# A minibinder against a DUF5412 domain-containing protein

The target is a DUF5412 domain-containing protein from Pseudomonadota.

Target sequence: MLLLLSLVGGCIAADPSHDEVARSTSPDGTIDAVVIESNGGATTSFSYDVCLARRGGDCNVEASVANLYGASRSDQAYGINIRWADASLIRIEYLDAERAEVLRPTTAIGGRTVNAVLRSGVNDPSAPPGGMLYNLAATTASGR

Starting binder sequence: MYNVVLEYDDGELYLYITDPNGKQITFSAEELESYEEFKEEIEEVIEELEEEGDPVNVVVKDEEGELSPEAIREMLKEALEKLRKQLREGLRQ

Co-folded model of the target and the binder:
């Protein structure tokens, strides 16, 4: 009986998730930078994808502008922070990450070009401990 | 294509260089003196990168117009040396 539960338990651990955890609108109100947190299971770190969409649009992670694996906002908080330096430059801030790449350093959207850069070493002591989805769900009582 | 972004933020200069594979190198400097001298130095670095055969895109974000050409030159020299080393290692195939 316990051995059967162990086999079923393996199947349960194979349920990855992909959830929008942040959305930051450009200063001119026309473009959103959207952050997707992905969780591949108990043996993995969180992955974060940043995509650009017209205001209110959906994020397609296959067209993300940056991907970070194991990113943290503080020594107790996972995730990244998006900062619009102006309407054409997003700065993706984090303390540390196991991997970080700029997949699309420039993106044509909404009739203009938006640039994306990474800035590591940025500590955010206001970030709630834990993952971004967890903190969003605890605040909004939402499971996604 | 190489993508070069220079951003002045809260009294510091940040230089981001992204290679064609998505790897990014970041440099920072605390002091800026002249935007026009900065432009001339950036153009020289761009010319060197283009002579090595890769197109370069450059974006400058300096809302206040106070860039330190000496800090920029030092950052660019270090970045260019690192890029040249990476290019030589990649071409060894």
């Amino acid at each position: 009986m316990l051995l059967l539960l162990s086999l079923v338990g393996g199947c349960i651990a194979a349920d990855p998730s992909h959830d929008e955890v942040a959305r930051s609108t450009s200063p001119d109100g026309t473009i959103d930078a959207v952050v997707i947190e992905s969780n591949g299971g108990a043996t993995t770190s969180f992955s974060y994808d940043v995509c650009l969409a017209r205001r209110g649009g959906d994020c397609n992670v296959e067209a993300s502008v940056a991907n970070l694996y194991g990113a943290s906002r503080s020594d107790q908080a996972y995730g990244i922070n998006i900062r619009w330096a102006d309407a054409s430059l997003i700065r993706i801030e984090y303390l540390d990450a196991e991997r970080a790449e700029v997949l699309r350093p420039t993106t044509a959207i909404g009739g203009r070009t938006v640039n994306a850069v990474l800035r590591s070493g940025v500590n955010d002591p206001s970030a709630p401990p834990g993952g971004m989805l967890y903190n969003l769900a605890a605040t909004t009582a939402s499971g996604r | 294509m190489y993508n070069v972004v220079l951003e002045y933020d809260d009294g510091e200069l940040y230089l981001y260089i992204t290679d064609p594979n998505g790897k990014q190198i970041t440099f920072s400097a605390e002091e800026l003196e002249s935007y026009e001298e900065f432009k001339e130095e950036i153009e020289e670095v761009i010319e060197e990168l283009e002579e090595e055969g890769d197109p370069v895109n450059v974006v400058v974000k300096d809302e206040e117009g106070e860039l330190s050409p000496e800090a920029i030159r030092e950052m660019l020299k270090e970045a260019l040396e690192k890029l040249r080393k990476q290019l030589r290692e990649g071409l060894r195939q």

All structures and effects on binding described here are computed predictions, plausible but not measured.

## The binder's sheet and its edges

Step 1, E7P/G22A/K23T/K61W, gives a large predicted loss, and the variant cannot be placed reliably on the target. In the starting binder, Glu7 forms salt bridges with target Arg91 and Arg119, Lys61 pairs with target Asp86, and Gly22 makes a backbone hydrogen bond with target Val102. Proline removes the acid and fits poorly in a strand, making it a likely contributor. The starting sequence remains the working design.

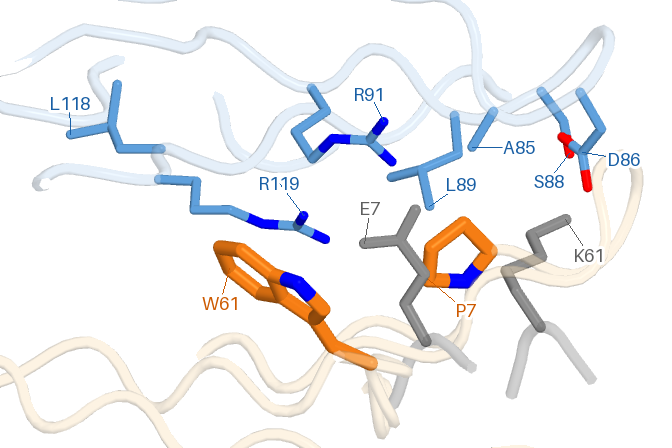
K61W and E7P on the earlier pose near target Asp86, Leu89, Arg91 and Arg119, with old side chains gray, new ones orange and target residues blue. Dashes in these pictures mark polar contacts in a single prediction; the text follows the consensus of the predictions, so the two can differ.

With N3H/V58P/E63Y, step 2 scores far above the start. In the binder's first strand, His3 keeps asparagine's contact with target Pro105, while adding hydrogen bonds to Thr106 and Asn115 and packing against the latter. Pro58, in a binder loop, newly rests against target Asp86 and Leu89, and Tyr63 makes no lasting contact. These additions appear to outweigh the loss of binder Lys61's salt bridge and Val59's contact with target Asn115. All three substitutions enter the working design.

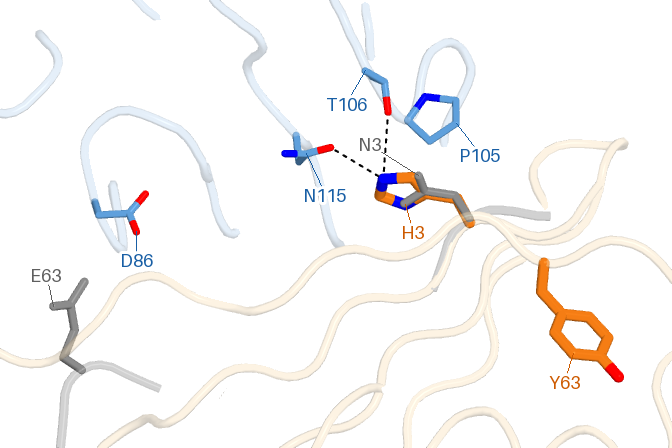
N3H and E63Y, shown with target Asp86, Pro105, Thr106 and Asn115.

Predicted affinity is much lower in step 3, D9E/Y14D/T18L/Q24I, which yields no dependable binding mode. In the working design, Asp9 and Tyr14 engage target Arg119, Thr18 lies against target Val102, and Gln24 hydrogen-bonds to the backbone of target Leu118. Isoleucine cannot make that bond, and aspartate lacks tyrosine's broad packing surface. Either could matter.

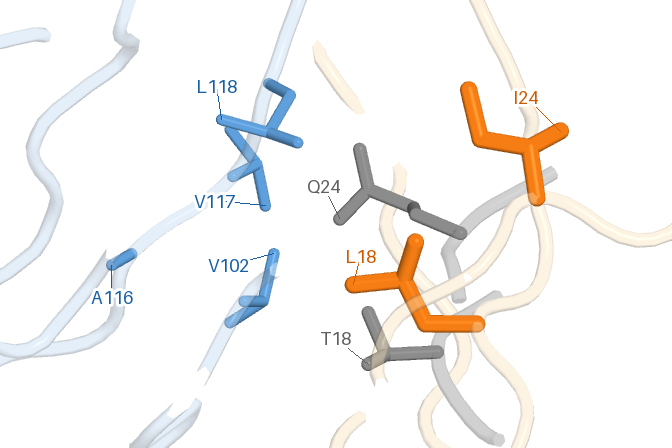
Q24I and T18L on the earlier pose, beside target Val102, Val117 and Leu118.

Step 4, V5M/D9E/T18V/G22L, underperforms badly in silico. Binder Glu9 preserves the salt bridges to target Arg91 and Arg119, so the trouble probably lies elsewhere. Leu22 touches target Leu103 but gives up glycine's backbone bond to Val102. Met5 trades target Leu89 for Asn115, and Val18 trades Val102 for Pro105. Binder His3 also loses Asn115 and Pro58 loses Leu89, which suggests that the changes disturb the fit across the sheet.

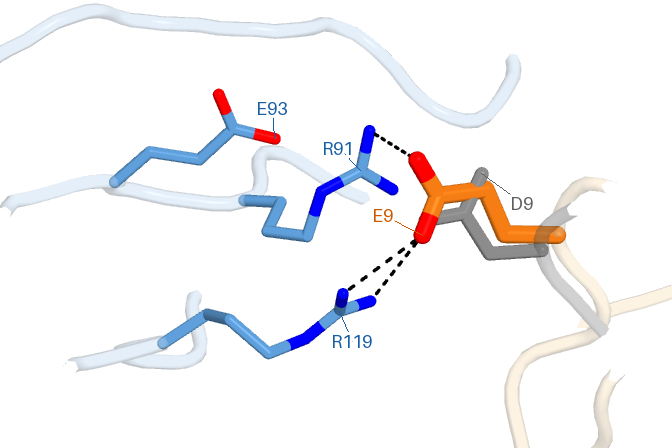
D9E beside target Arg91, Glu93 and Arg119.

Q24K/N57D/V60A brings a large predicted loss in step 5, with the binder's placement left uncertain. Lysine replaces the amide that bonds to target Leu118 and brings positive charge toward the neighborhood of Arg119. Asp57 puts an acid where asparagine only grazed target Asp86, and Ala60 shortens the valine that met target Asn115. Charge repulsion and lost packing are both plausible causes.

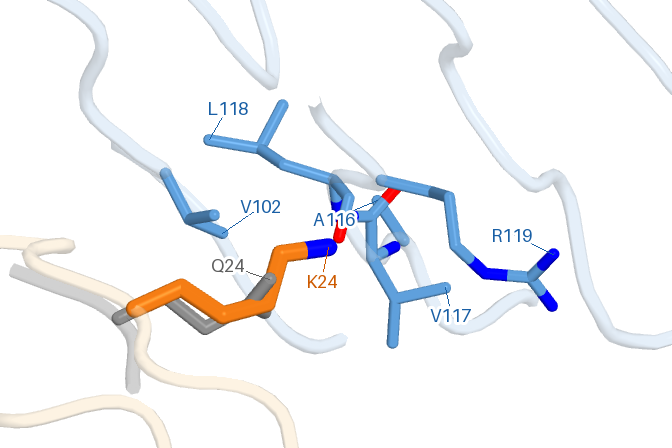
Q24K on the earlier pose, with target Val102, Val117, Leu118 and Arg119.

## The ends of the first strand

Step 6, H3N/V5I/D9N/N57Q, scores below the working design. Binder Asn3 retains target Pro105 and Thr106 but loses Asn115, while Ile5 shifts from Leu89 toward Asn115. Neutral Asn9 hydrogen-bonds to target Arg91 in place of aspartate's salt bridges. Binder Thr18 loses target Val102 for Pro105, and Gln24 stops packing against Leu118. A new hydrogen bond from binder Gln57 to target Ser88 does not appear to compensate.

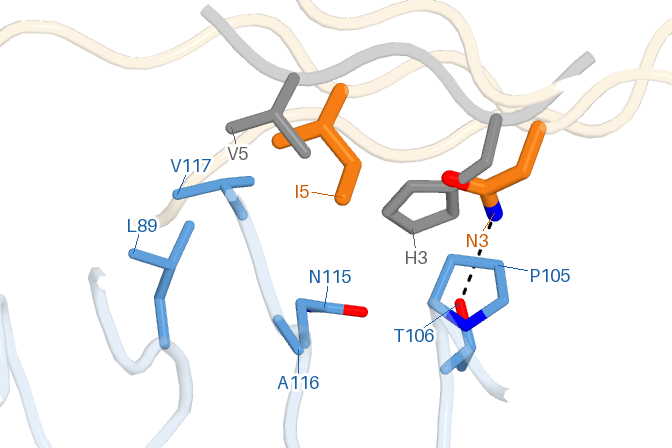
V5I and H3N among target Leu89, Pro105, Thr106, Asn115 and Val117.

In step 7, E7T/D9W/Q24Y, predicted affinity is far lower. Binder Thr7 touches only target Leu89, and Trp9 lies against Arg83, Ala85 and Arg91, so the salt bridges from both positions are gone. Tyr24 hydrogen-bonds to target Tyr94 instead of the Leu118 backbone, and binder Tyr16 switches its bond from Arg119 to Arg91. Added aromatic surface seems a poor exchange for charge pairing here.

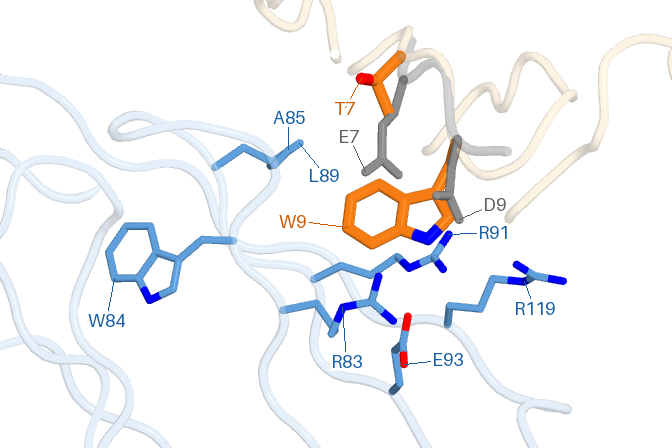
D9W and E7T with target Arg83, Ala85, Leu89, Arg91 and Arg119.

Step 8 introduces H3W/T18Y/Q24Y and scores far below the working design, without a trustworthy model of the complex. Large aromatic side chains replace the binder residues that meet target Asn115, Val102 and Leu118. They may crowd the interface or disrupt the hydrogen bonds of His3 and Gln24.

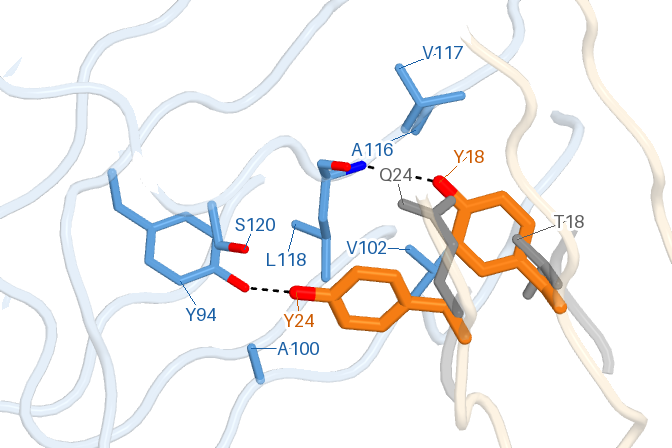
Q24Y and T18Y near target Tyr94, Val102, Val117 and Leu118.

A large predicted loss follows H3N/Y14V/P58Q in step 9. As in step 6, binder Asn3 holds target Pro105 and Thr106 but not Asn115. Val14 still touches target Arg119, though with a smaller side chain, and Gln58 keeps Leu89 but loses Asp86. Two of the substitutions that arrived in step 2 are replaced here, which supports their joint value without separating them from the change at position 14.

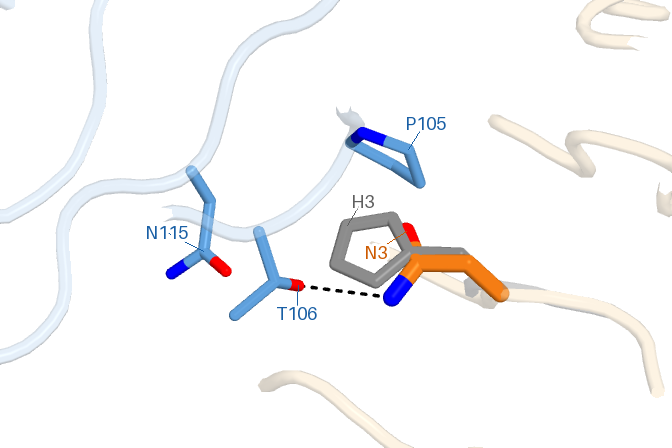
H3N facing target Pro105, Thr106 and Asn115.

Step 10, H3F/E7R/T18S/Q24G, strongly underperforms in silico and leaves the binding mode unresolved. Binder Arg7 puts a positive charge where glutamate paired with target Arg91 and Arg119, so repulsion is likely. Phe3 and Gly24 cannot make the side-chain hydrogen bonds of their predecessors, and Ser18 offers less surface to target Val102.

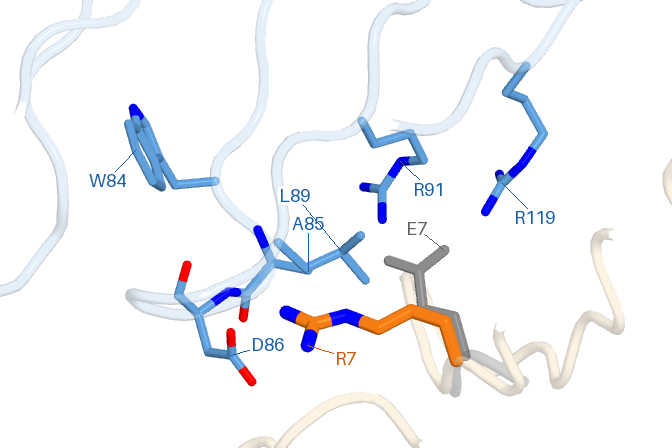
E7R on the earlier pose, near target Asp86, Leu89, Arg91 and Arg119.

## The periphery and the second strand

For step 11, D10E/S28N/I46V/K61F, predicted affinity is higher. Binder positions 10 and 28 lie in loops, 46 in the second helix and 61 in the fourth strand. None holds a persistent contact with the target before or after, so the contacts do not explain the gain. An effect on the binder's own fold is possible. All four substitutions join the working design.

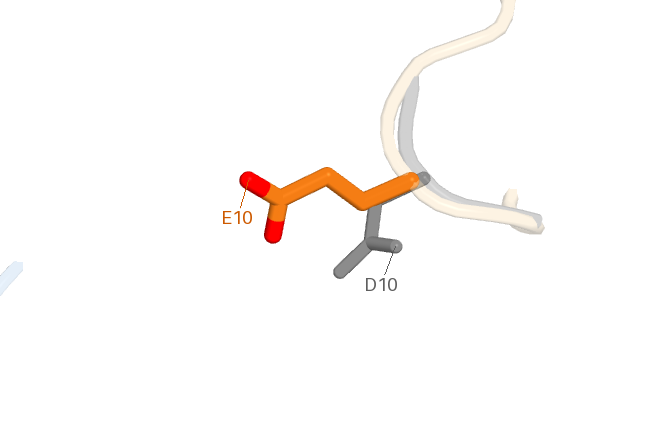
D10E, with no target residue near enough to draw.

Step 12, E7P/Y14Q/Y16F/Q24M, gives a large predicted loss, and the binder sits differently on the target. Its Pro7 now meets target Thr106, Phe16 lies against Thr113 and Asn115, Gln14 has no lasting partner, and Met24 makes only glancing contacts. The original side chains all engaged target Leu118 or Arg119, so removing them together probably releases the binder from that site.

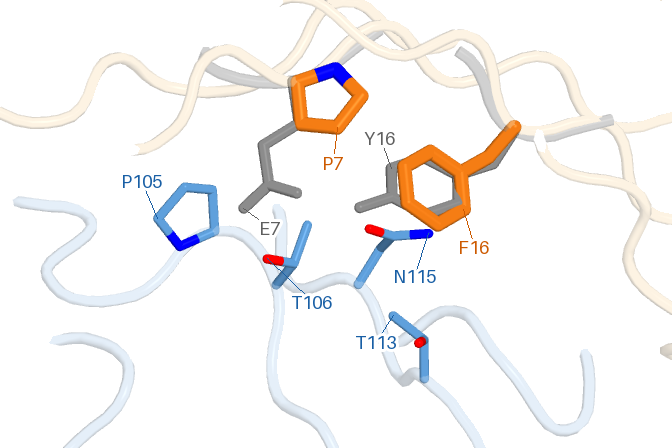
E7P and Y16F, with the old binder overlaid on the new pose, near target Pro105, Thr106, Thr113 and Asn115.

Y16F/K23N/N57L scores below the working design in step 13. Binder Phe16 stays against target Val117 and touches Arg119, but it lacks the hydroxyl needed for tyrosine's hydrogen bond to that arginine. Asn23 remains out of contact, and Leu57 rests against target Asp86. The missing bond is a reasonable explanation, although a hydrophobic leucine beside a carboxylate could also carry a cost.

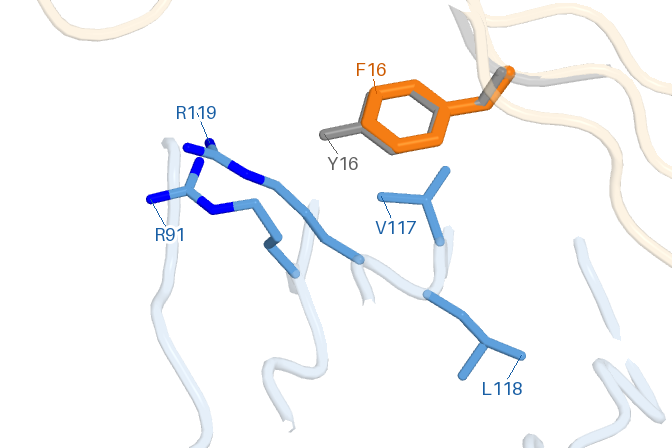
Y16F beside target Arg91, Val117, Leu118 and Arg119.

## Around the target's arginines

Step 14, H3F/D9R/Y14F/N21I, underperforms by a wide margin in silico. Binder Phe3 still covers target Pro105 and Asn115 but makes no hydrogen bonds. Arg9 gains a salt bridge with target Glu93 at the price of sitting near the like charges of Arg91 and Arg119. Binder Glu7 and Tyr16 lose their polar links to Arg119, and Val5 loses target Leu89. Phe14 and Ile21 keep their predecessors' contacts, so suspicion falls mainly on positions 3 and 9.

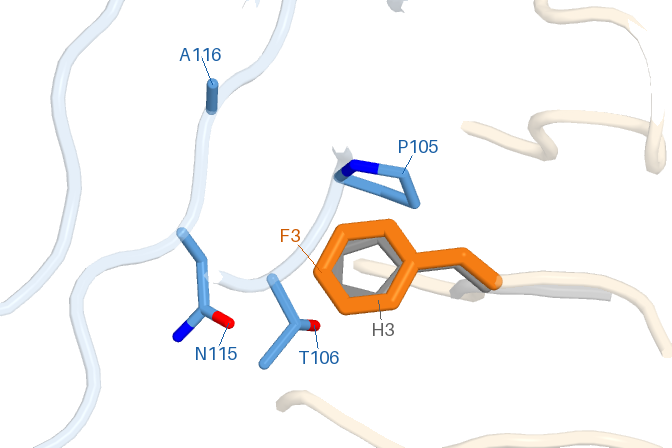
H3F with target Pro105, Thr106 and Asn115.

Predicted affinity is essentially unchanged in step 15, Y8F/N21D/E33K. Binder positions 8 and 33, in the first strand and first helix, stay out of steady contact, and Asp21 only brushes target Glu101, as asparagine did. Such peripheral sites appear to tolerate these changes, even a charge reversal. The working design stays as it is.

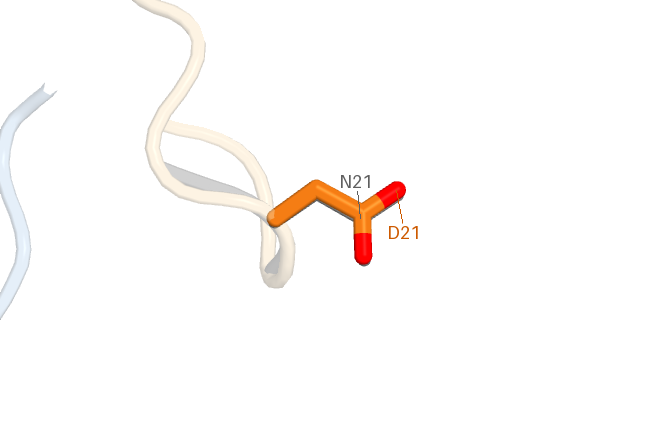
N21D, with no target residue close enough to show.

Step 16, D9Q/Y14Q/T18F, scores far below the working design and cannot be positioned with confidence. Binder Gln9 lacks the charge that paired with target Arg91 and Arg119, and Gln14 removes the ring that lay against Arg119. Phe18 adds considerable bulk where threonine met target Val102. Weaker arginine recognition and crowding may both contribute.

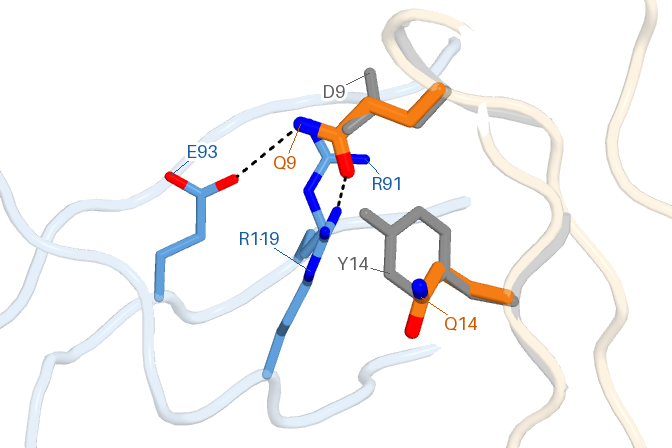
D9Q and Y14Q near target Arg91, Glu93 and Arg119.

With H3E/E7Y/V60W, step 17 shows much lower predicted affinity and no reliable arrangement of the two chains. Binder Tyr7 cannot form glutamate's salt bridges. Glu3 and Trp60 alter the histidine and valine that both met target Asn115, adding charge and bulk at a site that may accommodate neither.

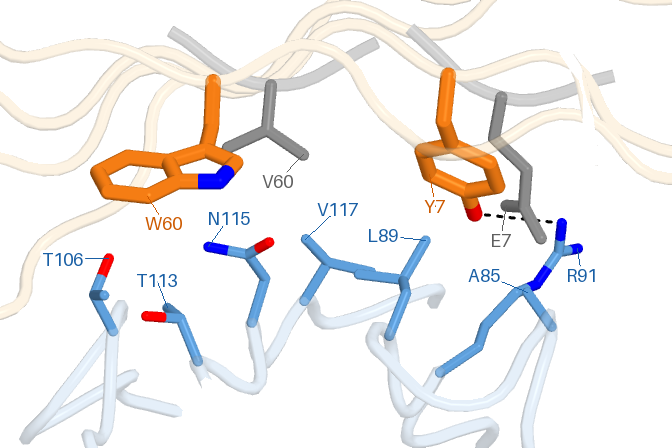
E7Y and V60W with target Leu89, Arg91, Thr106, Asn115 and Val117.

V5A/E7M/K23D produces a large predicted loss in step 18, again with an uncertain binding mode. Binder Ala5 has less hydrophobic surface to offer target Leu89 and Val117, and Met7 has no charge to offer the arginines. Lys23 had no lasting target contact, so the first two substitutions are the likelier causes.

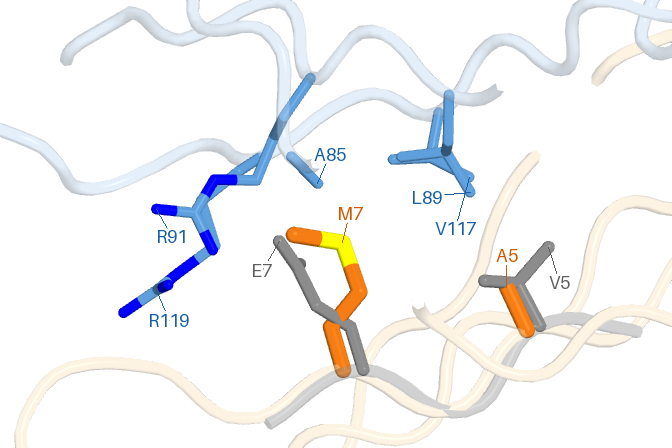
E7M and V5A near target Leu89, Arg91, Val117 and Arg119.

## What the target asks of a binder

The best design is that of step 11, which carries N3H/D10E/S28N/I46V/V58P/K61F/E63Y. It scores far above the start, and its interface is modelled with confidence.

Final binder sequence: MYHVVLEYDEGELYLYITDPNGKQITFNAEELESYEEFKEEIEEVVEELEEEGDPVNPVVFDYEGELSPEAIREMLKEALEKLRKQLREGLRQ

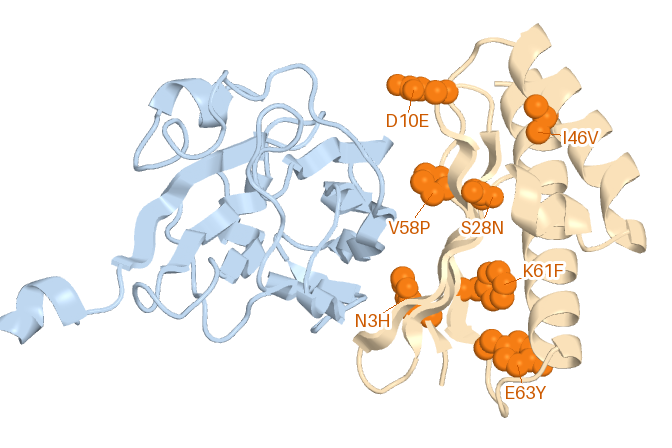
The final complex, with the target pale blue, the binder pale orange and side chains that differ from the start as orange spheres.

Because substitutions always came in groups, the preferences at single positions are inferences. The predictions favor acids at binder positions 7 and 9, facing target Arg91 and Arg119. They also favor a ring at 14 against Arg119, and tyrosine at 16, which both touches Val117 and hydrogen-bonds to Arg119.

Beside this charged patch, compact binder side chains are preferred: Val5 against target Leu89 and Val117, Thr18 against Val102, Pro58 against Asp86 and Leu89, and Val60 against Asn115. Binder His3 combines packing on Pro105 with hydrogen bonds to Thr106 and Asn115. Gly22 and Gln24 bond to the target's backbone at Val102 and Leu118, respectively.

The predictions disfavor neutralizing or reversing either acid, placing proline at 7, adding bulk at 18, 22 or 60, and giving up the hydrogen bonds at 3, 16 or 24. Binder positions without steady target contacts offer more freedom, and changes there can even bring a predicted gain.